Engineer: The target is a bacterial DUF5615 domain-containing protein: MASVGHDVVWAGDWPEDPGDEIILARAYDDRGILVTLDKDFGELAVFRGSPHCGILRLVDFRASQQAAVCVQVLRKHADELAAGAIITAEPGILRIRNPHHPPS

The starting nanobody is: QVQLVESGGGLVQAGDSLRLSCAASGRTSSINIMGWFRQAPGKERERVASILIRRGSIDYADSVKGRFTISRDNAKRTLYLQMNTLKPEDTAVYYCAALLPGYEMYWGQGTQVTVSS

Predicted starting complex, target first:
Amino acid sequence: MASVGHDVVWAGDWPEDPGDEIILARAYDDRGILVTLDKDFGELAVFRGSPHCGILRLVDFRASQQAAVCVQVLRKHADELAAGAIITAEPGILRIRNPHHPPS
Amino acid sequence: QVQLVESGGGLVQAGDSLRLSCAASGRTSSINIMGWFRQAPGKERERVASILIRRGSIDYADSVKGRFTISRDNAKRTLYLQMNTLKPEDTAVYYCAALLPGYEMYWGQGTQVTVSS
């Protein structure tokens, strides 16, 4: 993950869940792209305006696939994530939301 | 789709209280976050308060902390904003908002709150 020029923070790496807002804030403090299976982080970013350095949500991938999908998405979309995009990846579909423009 | 209808706005004096209500209808079981925003004339719309439906996590803008309370009646699909110790700076159109999967944001029509000094 570091080879794409950005630190990556996995939302599941905390030994106890301190709450979504704290996890999101810690990833932002580290300037890390937050990778998660959980929809709540993107929702916090959109609704509450919580700051972040990119959020990548993985949907319907097997655990063995997740790291490879993350690397592939980061190689193609690191600039968008660094700019604060929220990306949802699922098999065959990649959805990108840019928070710098009103949603349409 | 979701429909949101605000009520409870009005003209009050500084120091008074008001309670806003937002009735949600339609596919309300899909709502992930609800909250209140406000927009004063010539200003950008700003977040006032929000609640995550599943976890119950509540958040307030700094300017309203300690004065406003958000709450929800899950059975009636109604969101409330209790506004105490109102100030002229609170004058704005208040909007109920809901976030659904896919980051779809739904808005009510707004209710005017005017606080005179």

Where does it sit?

Analyst: On a mostly helical patch of the target, where acidic Asp20, Asp38, Asp40 and Glu43 lie near Lys39, Val46, Phe47 and Arg48, with strands supplying Ile86 and Arg97. All three binder CDRs and some framework residues make contact. Numbering is sequential along each chain, without an antibody scheme. Every structure and outcome here is a computational prediction, not a measurement.

Engineer: With that nanobody as the template, what about glycine 35 to alanine, arginine 55 to glutamate and aspartate 59 to valine?

Analyst: The candidate ranks far worse, with no reliable pose. The binder's Arg55 forms salt bridges with the target's Asp20, Asp38 and Asp40. Glutamate would plausibly be repelled there, though the other edits may contribute.

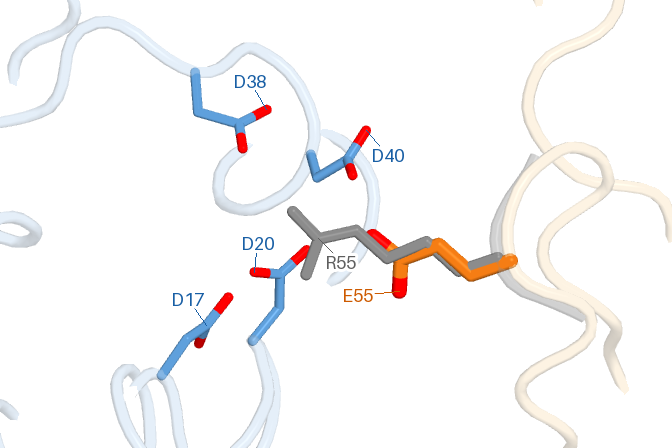
Arginine 55 to glutamate, overlaid on the template's pose near target Asp17, Asp20, Asp38 and Asp40, with the old side chain gray, the new orange and target residues blue. Here and below, any dashes link polar atoms that lie close in one sampled model; the text counts only contacts that most of the models share.

Engineer: Isoleucine 33 to histidine, serine 50 to valine and aspartate 59 to proline?

Analyst: It scores far below the template and cannot be placed confidently. In the template, Ile33 rests against target Glu43 and Phe47, while Ser50 hydrogen-bonds to target Arg48. Valine cannot make that side-chain bond, and proline may distort the binder's strand.

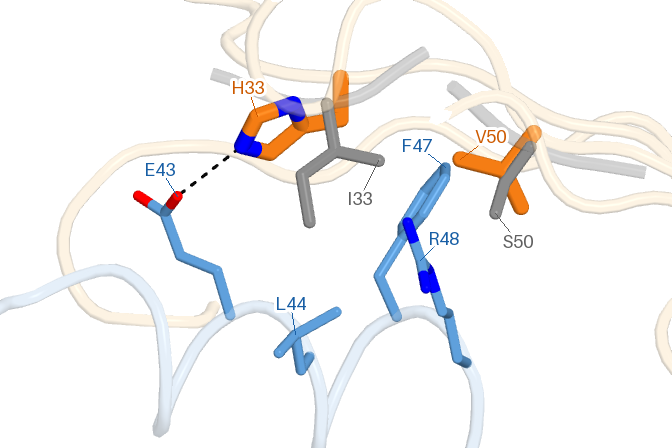
Isoleucine 33 to histidine and serine 50 to valine, near target Glu43, Phe47 and Arg48.

Engineer: Isoleucine 33 to methionine, leucine 99 to glutamine and tyrosine 103 to histidine?

Analyst: Far worse in rank, again with an uncertain pose. The binder's Ile33 and Leu99 cover target Phe47, and its Tyr103 reaches Val46 and Ile86. More polar replacements at 99 and 103 probably suit these greasy surfaces poorly.

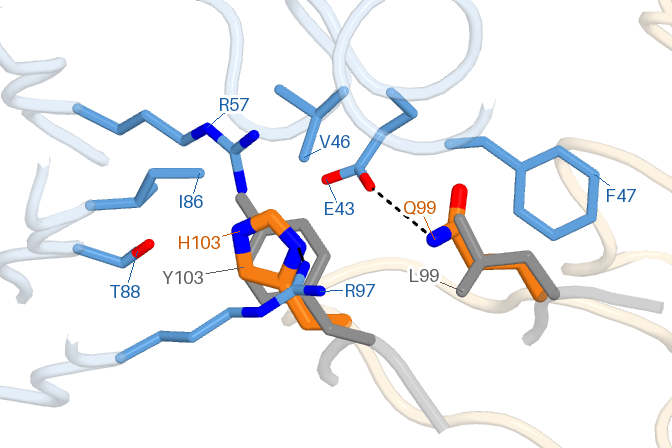
Tyrosine 103 to histidine and leucine 99 to glutamine, near target Val46, Phe47 and Ile86.

Engineer: Methionine 105 to valine?

Analyst: It ranks level, so the template stays. Both side chains touch target Phe47, suggesting that methionine's length is unnecessary.

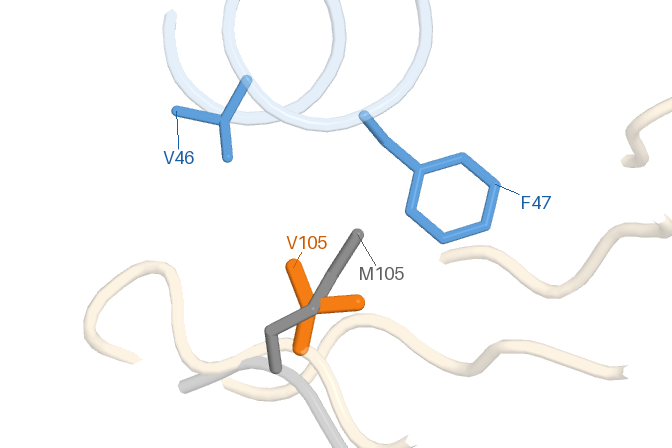
Methionine 105 to valine, beside target Val46 and Phe47.

Engineer: Arginine 55 to lysine?

Analyst: This ranks better and becomes the template. Lysine keeps the salt bridges to target Asp20, Asp38 and Asp40, and also nestles against Asp20 and Asp40. The binder's Asn32 gains a hydrogen bond to Asp40, and its Arg54 a salt bridge to Asp38. The slimmer cation may let the loop settle closer.

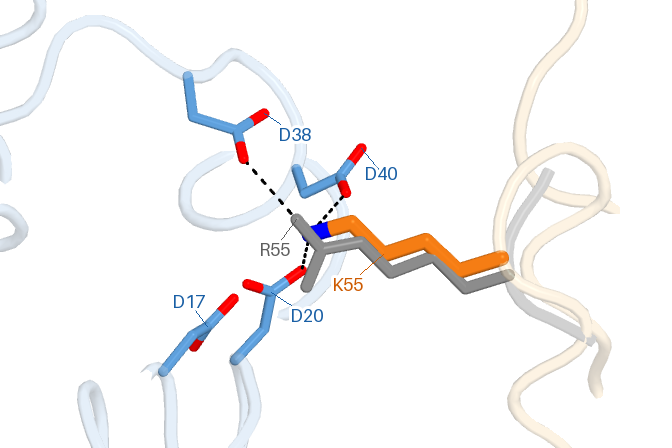
Arginine 55 to lysine, near target Asp17, Asp20, Asp38 and Asp40.

Engineer: Serine 50 to phenylalanine with tyrosine 103 to phenylalanine?

Analyst: The pair scores far below the template, without a dependable pose. A ring replacing Ser50 could crowd target Phe47 and Arg48. Position 103 loses only a hydroxyl, but the two effects cannot be separated.

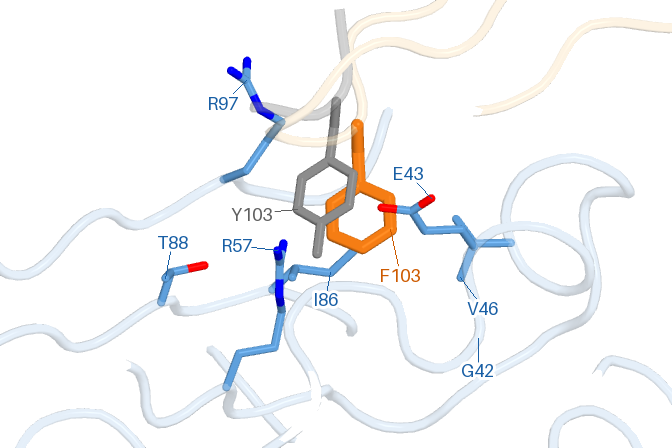
Tyrosine 103 to phenylalanine, near target Glu43, Val46, Ile86 and Arg97.

Engineer: Isoleucine 33 to glutamate?

Analyst: That alone ranks far worse, and no convincing pose emerges. Isoleucine lies against target Glu43 and Phe47, so glutamate would bring a negative charge beside another acid and an aromatic ring, probably a poor match for both.

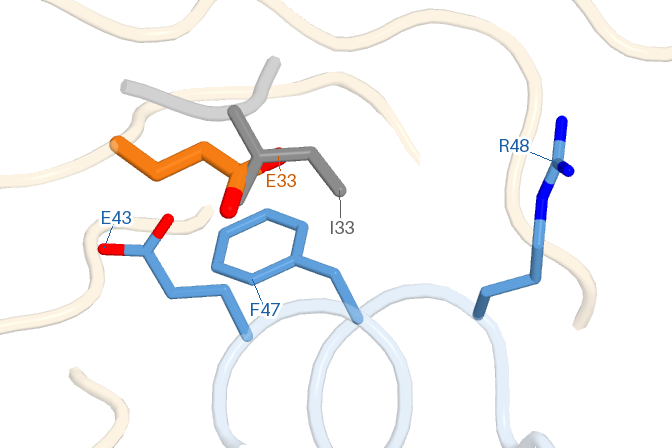
Isoleucine 33 to glutamate, near target Glu43, Phe47 and Arg48.

Engineer: Leucine 99 to tyrosine, tyrosine 103 to glutamate and methionine 105 to isoleucine?

Analyst: It lands far below the template, its placement unresolved. Tyrosine may be too bulky where Leu99 fits against target Glu43, Val46 and Phe47, and glutamate at 103 swaps a broad ring for a charge near Glu43. Isoleucine is less suspect, since valine is tolerated at 105.

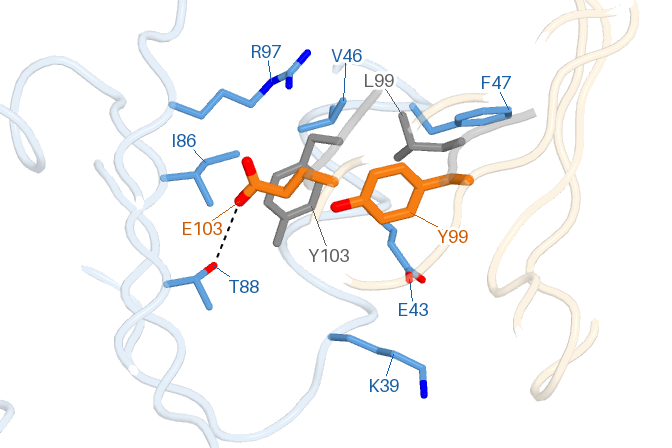
Tyrosine 103 to glutamate and leucine 99 to tyrosine, near target Glu43, Val46 and Phe47.

Engineer: Methionine 34 to serine and serine 50 to aspartate?

Analyst: This candidate scores above the template and replaces it. The binder's Asp50 turns a hydrogen bond with target Arg48 into a salt bridge while staying against Phe47. Position 34 only grazes Phe47 either way, so the charge pair is the likelier cause, though untested alone. The binder's Arg47 also gains contact with Phe47, while its Asn32 loses hydrogen bonds to Asp40 and Glu43.

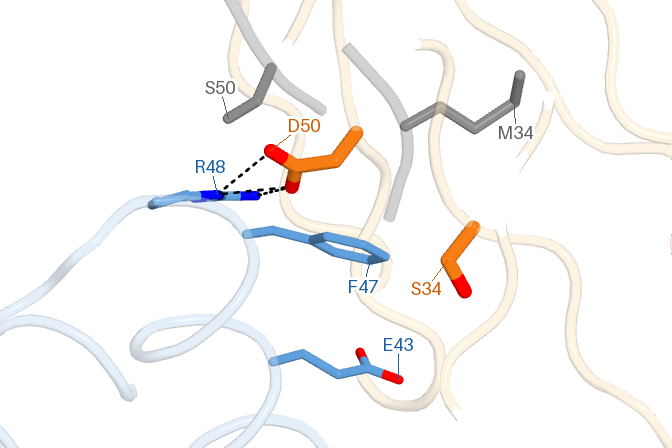
Serine 50 to aspartate and methionine 34 to serine, near target Glu43, Phe47 and Arg48.

Engineer: Aspartate 50 to leucine, aspartate 59 to threonine and leucine 100 to asparagine?

Analyst: Together they rank far worse. Leu50 still touches target Phe47 and Arg48 but forfeits the salt bridge, and Asn100 makes no lasting contact. Thr59 hydrogen-bonds to Arg48, which apparently cannot make up for removing two acids around it.

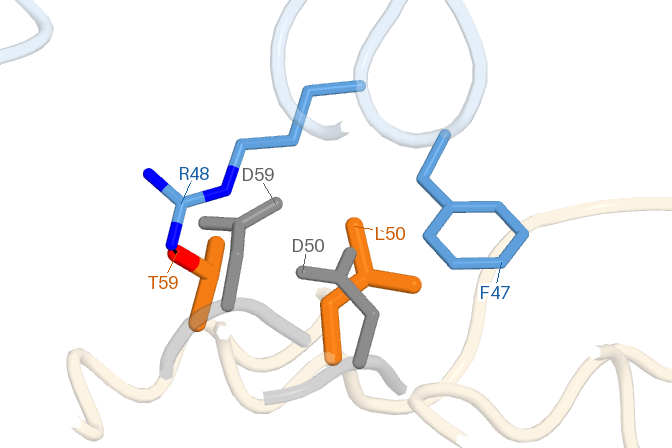
Aspartate 50 to leucine and aspartate 59 to threonine, beside target Phe47 and Arg48.

Engineer: Serine 34 to isoleucine, aspartate 59 to glycine and tyrosine 103 to asparagine?

Analyst: The score falls far below the template's. By now Tyr103 hydrogen-bonds to the backbone of target Lys39 and spans Gly42, Glu43, Val46, Arg57 and Ile86. Asparagine reaches only Val46 and Arg97, and Gly59 scarcely meets Arg48. That lost coverage is a likely cause.

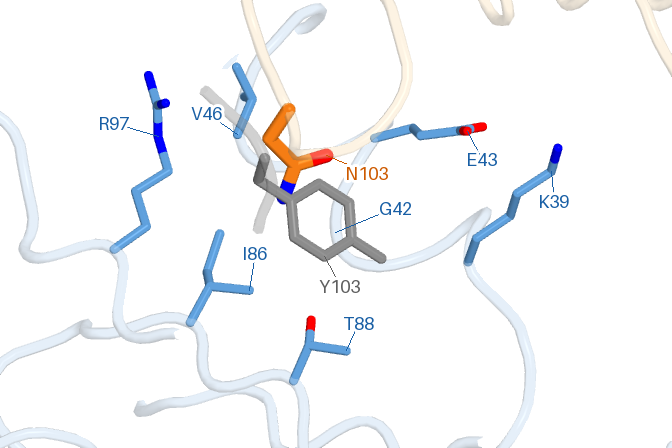
Tyrosine 103 to asparagine, near target Lys39, Val46, Ile86 and Arg97.

Engineer: Serine 34 to methionine, lysine 55 to serine and serine 57 to glycine?

Analyst: This ranks worse. The template's Lys55 now pairs with target Asp17 and Asp20, whereas serine finds no steady partner in this candidate. Gly57 also loses Ser57's hydrogen bonds to target Arg48, so CDR2 appears to loosen at two points.

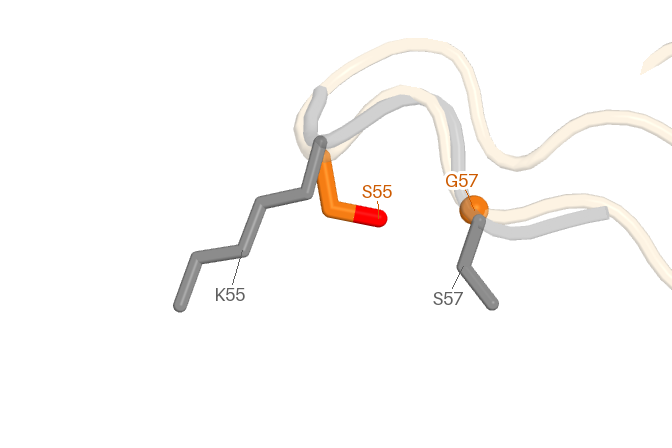
Lysine 55 to serine and serine 57 to glycine, with the old binder overlaid on the new pose and no target residue near enough to draw.

Engineer: Serine 34 to lysine, isoleucine 53 to alanine and arginine 54 to serine?

Analyst: It scores about even, and the template stands. Lys34 forms a salt bridge with target Glu43 but approaches the positive Lys39. Ala53 loses a backbone bond to target Asp40, while Ser54 adds a side-chain bond to it. Gains and losses may cancel.

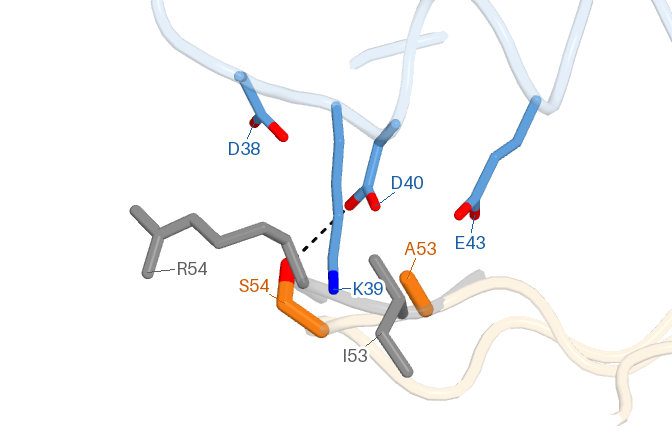
Isoleucine 53 to alanine and arginine 54 to serine, near target Lys39, Asp40 and Glu43.

Engineer: Asparagine 32 to lysine, lysine 55 to arginine and methionine 105 to glutamate?

Analyst: The rank is essentially unchanged, so none is kept. Lys32 finds no partner, and Arg55 reproduces lysine's contacts with target Asp17, Asp20 and Asp40. Glu105 trades target Phe47 for Val46 and a salt bridge with Arg97, suggesting this position accepts varied chemistry.

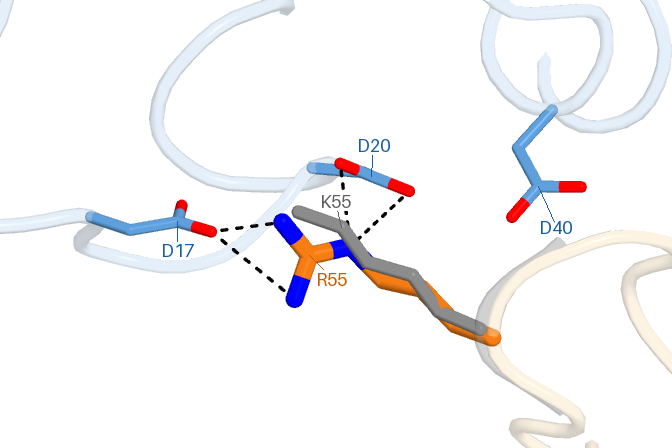
Lysine 55 to arginine, near target Asp17, Asp20 and Asp40.

Engineer: Lysine 55 to tyrosine?

Analyst: Tyrosine scores below the template. The salt bridges to target Asp17 and Asp20 vanish with nothing in return, and binder positions 52, 53 and 55 lose contacts with Asp40. The bulky ring seems to pull the loop away.

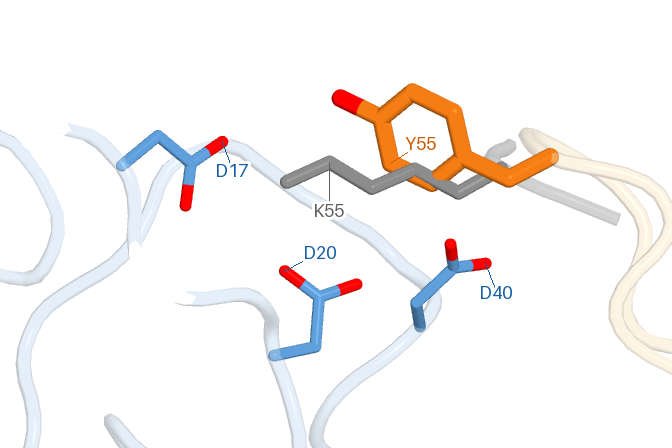
Lysine 55 to tyrosine, near target Asp17, Asp20 and Asp40.

Engineer: Aspartate 50 to leucine with leucine 52 to asparagine?

Analyst: That ranks far worse and yields no trustworthy pose. It removes the acid paired with target Arg48 and shortens Leu52, which lies across Asp40, Glu43, Leu44 and Arg48. The new arrangement probably mismatches both the charge and the hydrophobic surface.

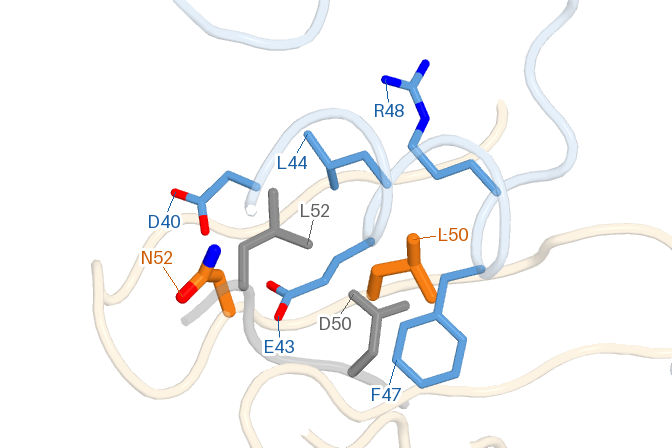
Leucine 52 to asparagine and aspartate 50 to leucine, near target Leu44, Phe47 and Arg48.

Engineer: Asparagine 32 to aspartate, arginine 54 to glutamate and lysine 55 to serine?

Analyst: The candidate ranks better, and all three edits enter the template. Asp32 makes a salt bridge with target Lys39, which asparagine only brushes. Glu54 lies against Asp38, Lys39 and Asp40, despite sharing Asp38's charge. Ser55 gives up lysine's salt bridges but hydrogen-bonds to Asp40 through both backbone and side chain.

Engineer: Why does serine behave differently this time?

Analyst: Its neighbours differ. Ser57 remains, and the new acids may hold the loops near target Lys39, bringing Ser55 within reach of Asp40. No single edit can take the credit.

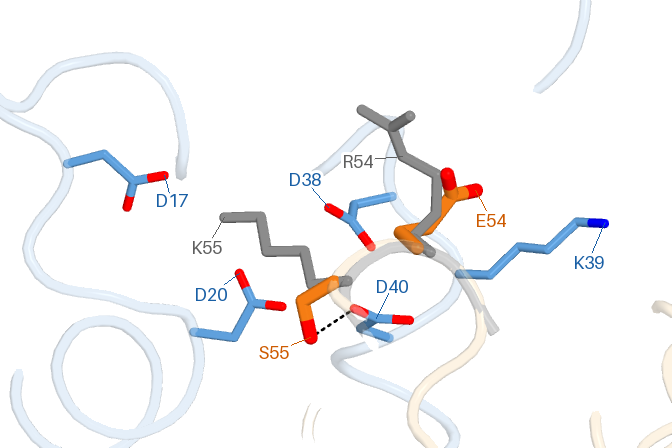
Arginine 54 to glutamate and lysine 55 to serine, near target Asp38, Lys39 and Asp40.

Engineer: Isoleucine 53 to serine and glutamate 54 to threonine?

Analyst: They rank alongside the template, which is retained. Ser53 exchanges contact with target Lys39 for hydrogen bonds to Glu43, and Thr54 removes the like charge near Asp38. Both keep their backbone bonds to Asp40, which may matter more than these side chains.

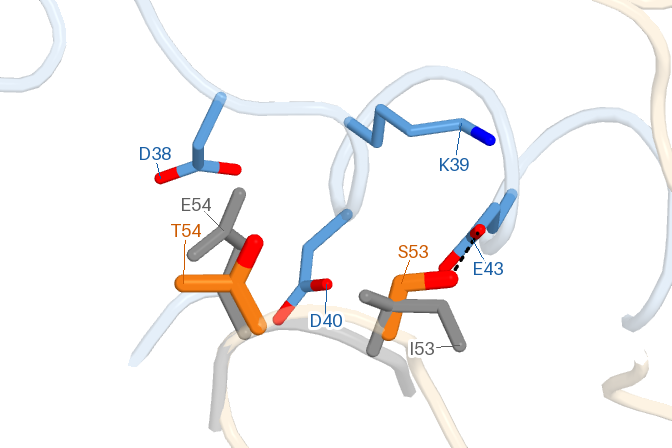
Glutamate 54 to threonine and isoleucine 53 to serine, near target Asp38, Asp40 and Glu43.

Engineer: Aspartate 50 to serine, serine 55 to asparagine and glutamate 104 to tyrosine?

Analyst: This scores far below the template. Ser50 hydrogen-bonds to target Arg48 but loses the salt bridge and its close fit against Phe47, the likeliest cost. Asn55 reaches target Asp20, and Tyr104 bonds to the backbone of target Ile96, yet these gains do not compensate.

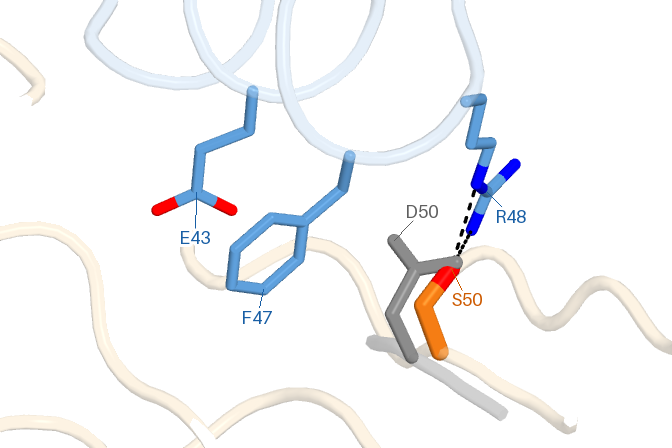
Aspartate 50 to serine, near target Glu43, Phe47 and Arg48.

Engineer: Which design is best overall?

Analyst: The template carrying Asp32, Ser34, Asp50, Glu54 and Ser55. It ranks far better than the starting nanobody, with a confidently predicted interface: QVQLVESGGGLVQAGDSLRLSCAASGRTSSIDISGWFRQAPGKERERVADILIESGSIDYADSVKGRFTISRDNAKRTLYLQMNTLKPEDTAVYYCAALLPGYEMYWGQGTQVTVSS

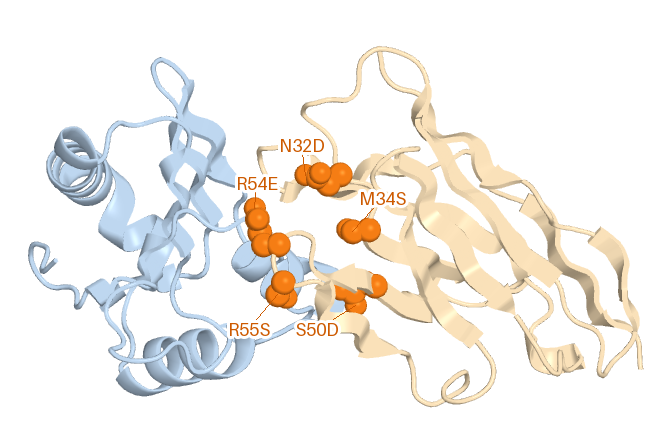
The final complex, with the target pale blue, the binder pale orange and side chains that differ from the start as orange spheres.

Engineer: So what does this target want?

Analyst: The predictions favor hydrophobic cover over the target's Leu44, Val46 and Phe47, supplied by the binder's Phe37, Leu52 and Leu99, with Tyr103 extending to Ile86. Every candidate replacing Tyr103 ranks far worse, although each carries other edits.

Around that core, they favor aspartate at binder position 50 for target Arg48, with Ser57 and Asp59 alongside, and aspartate at 32 for target Lys39. Binder positions 53 to 55 should keep their backbone bonds to target Asp40. Position 55 suits either a cation reaching the target's aspartates or, with Asp32 and Glu54, a serine bonding to Asp40. Side chains at 53, 54 and 105 look more adaptable.

The predictions argue against glutamate at 33 and tyrosine at 55 and, less directly, against hydrophobic residues at 50 or shrinking Tyr103.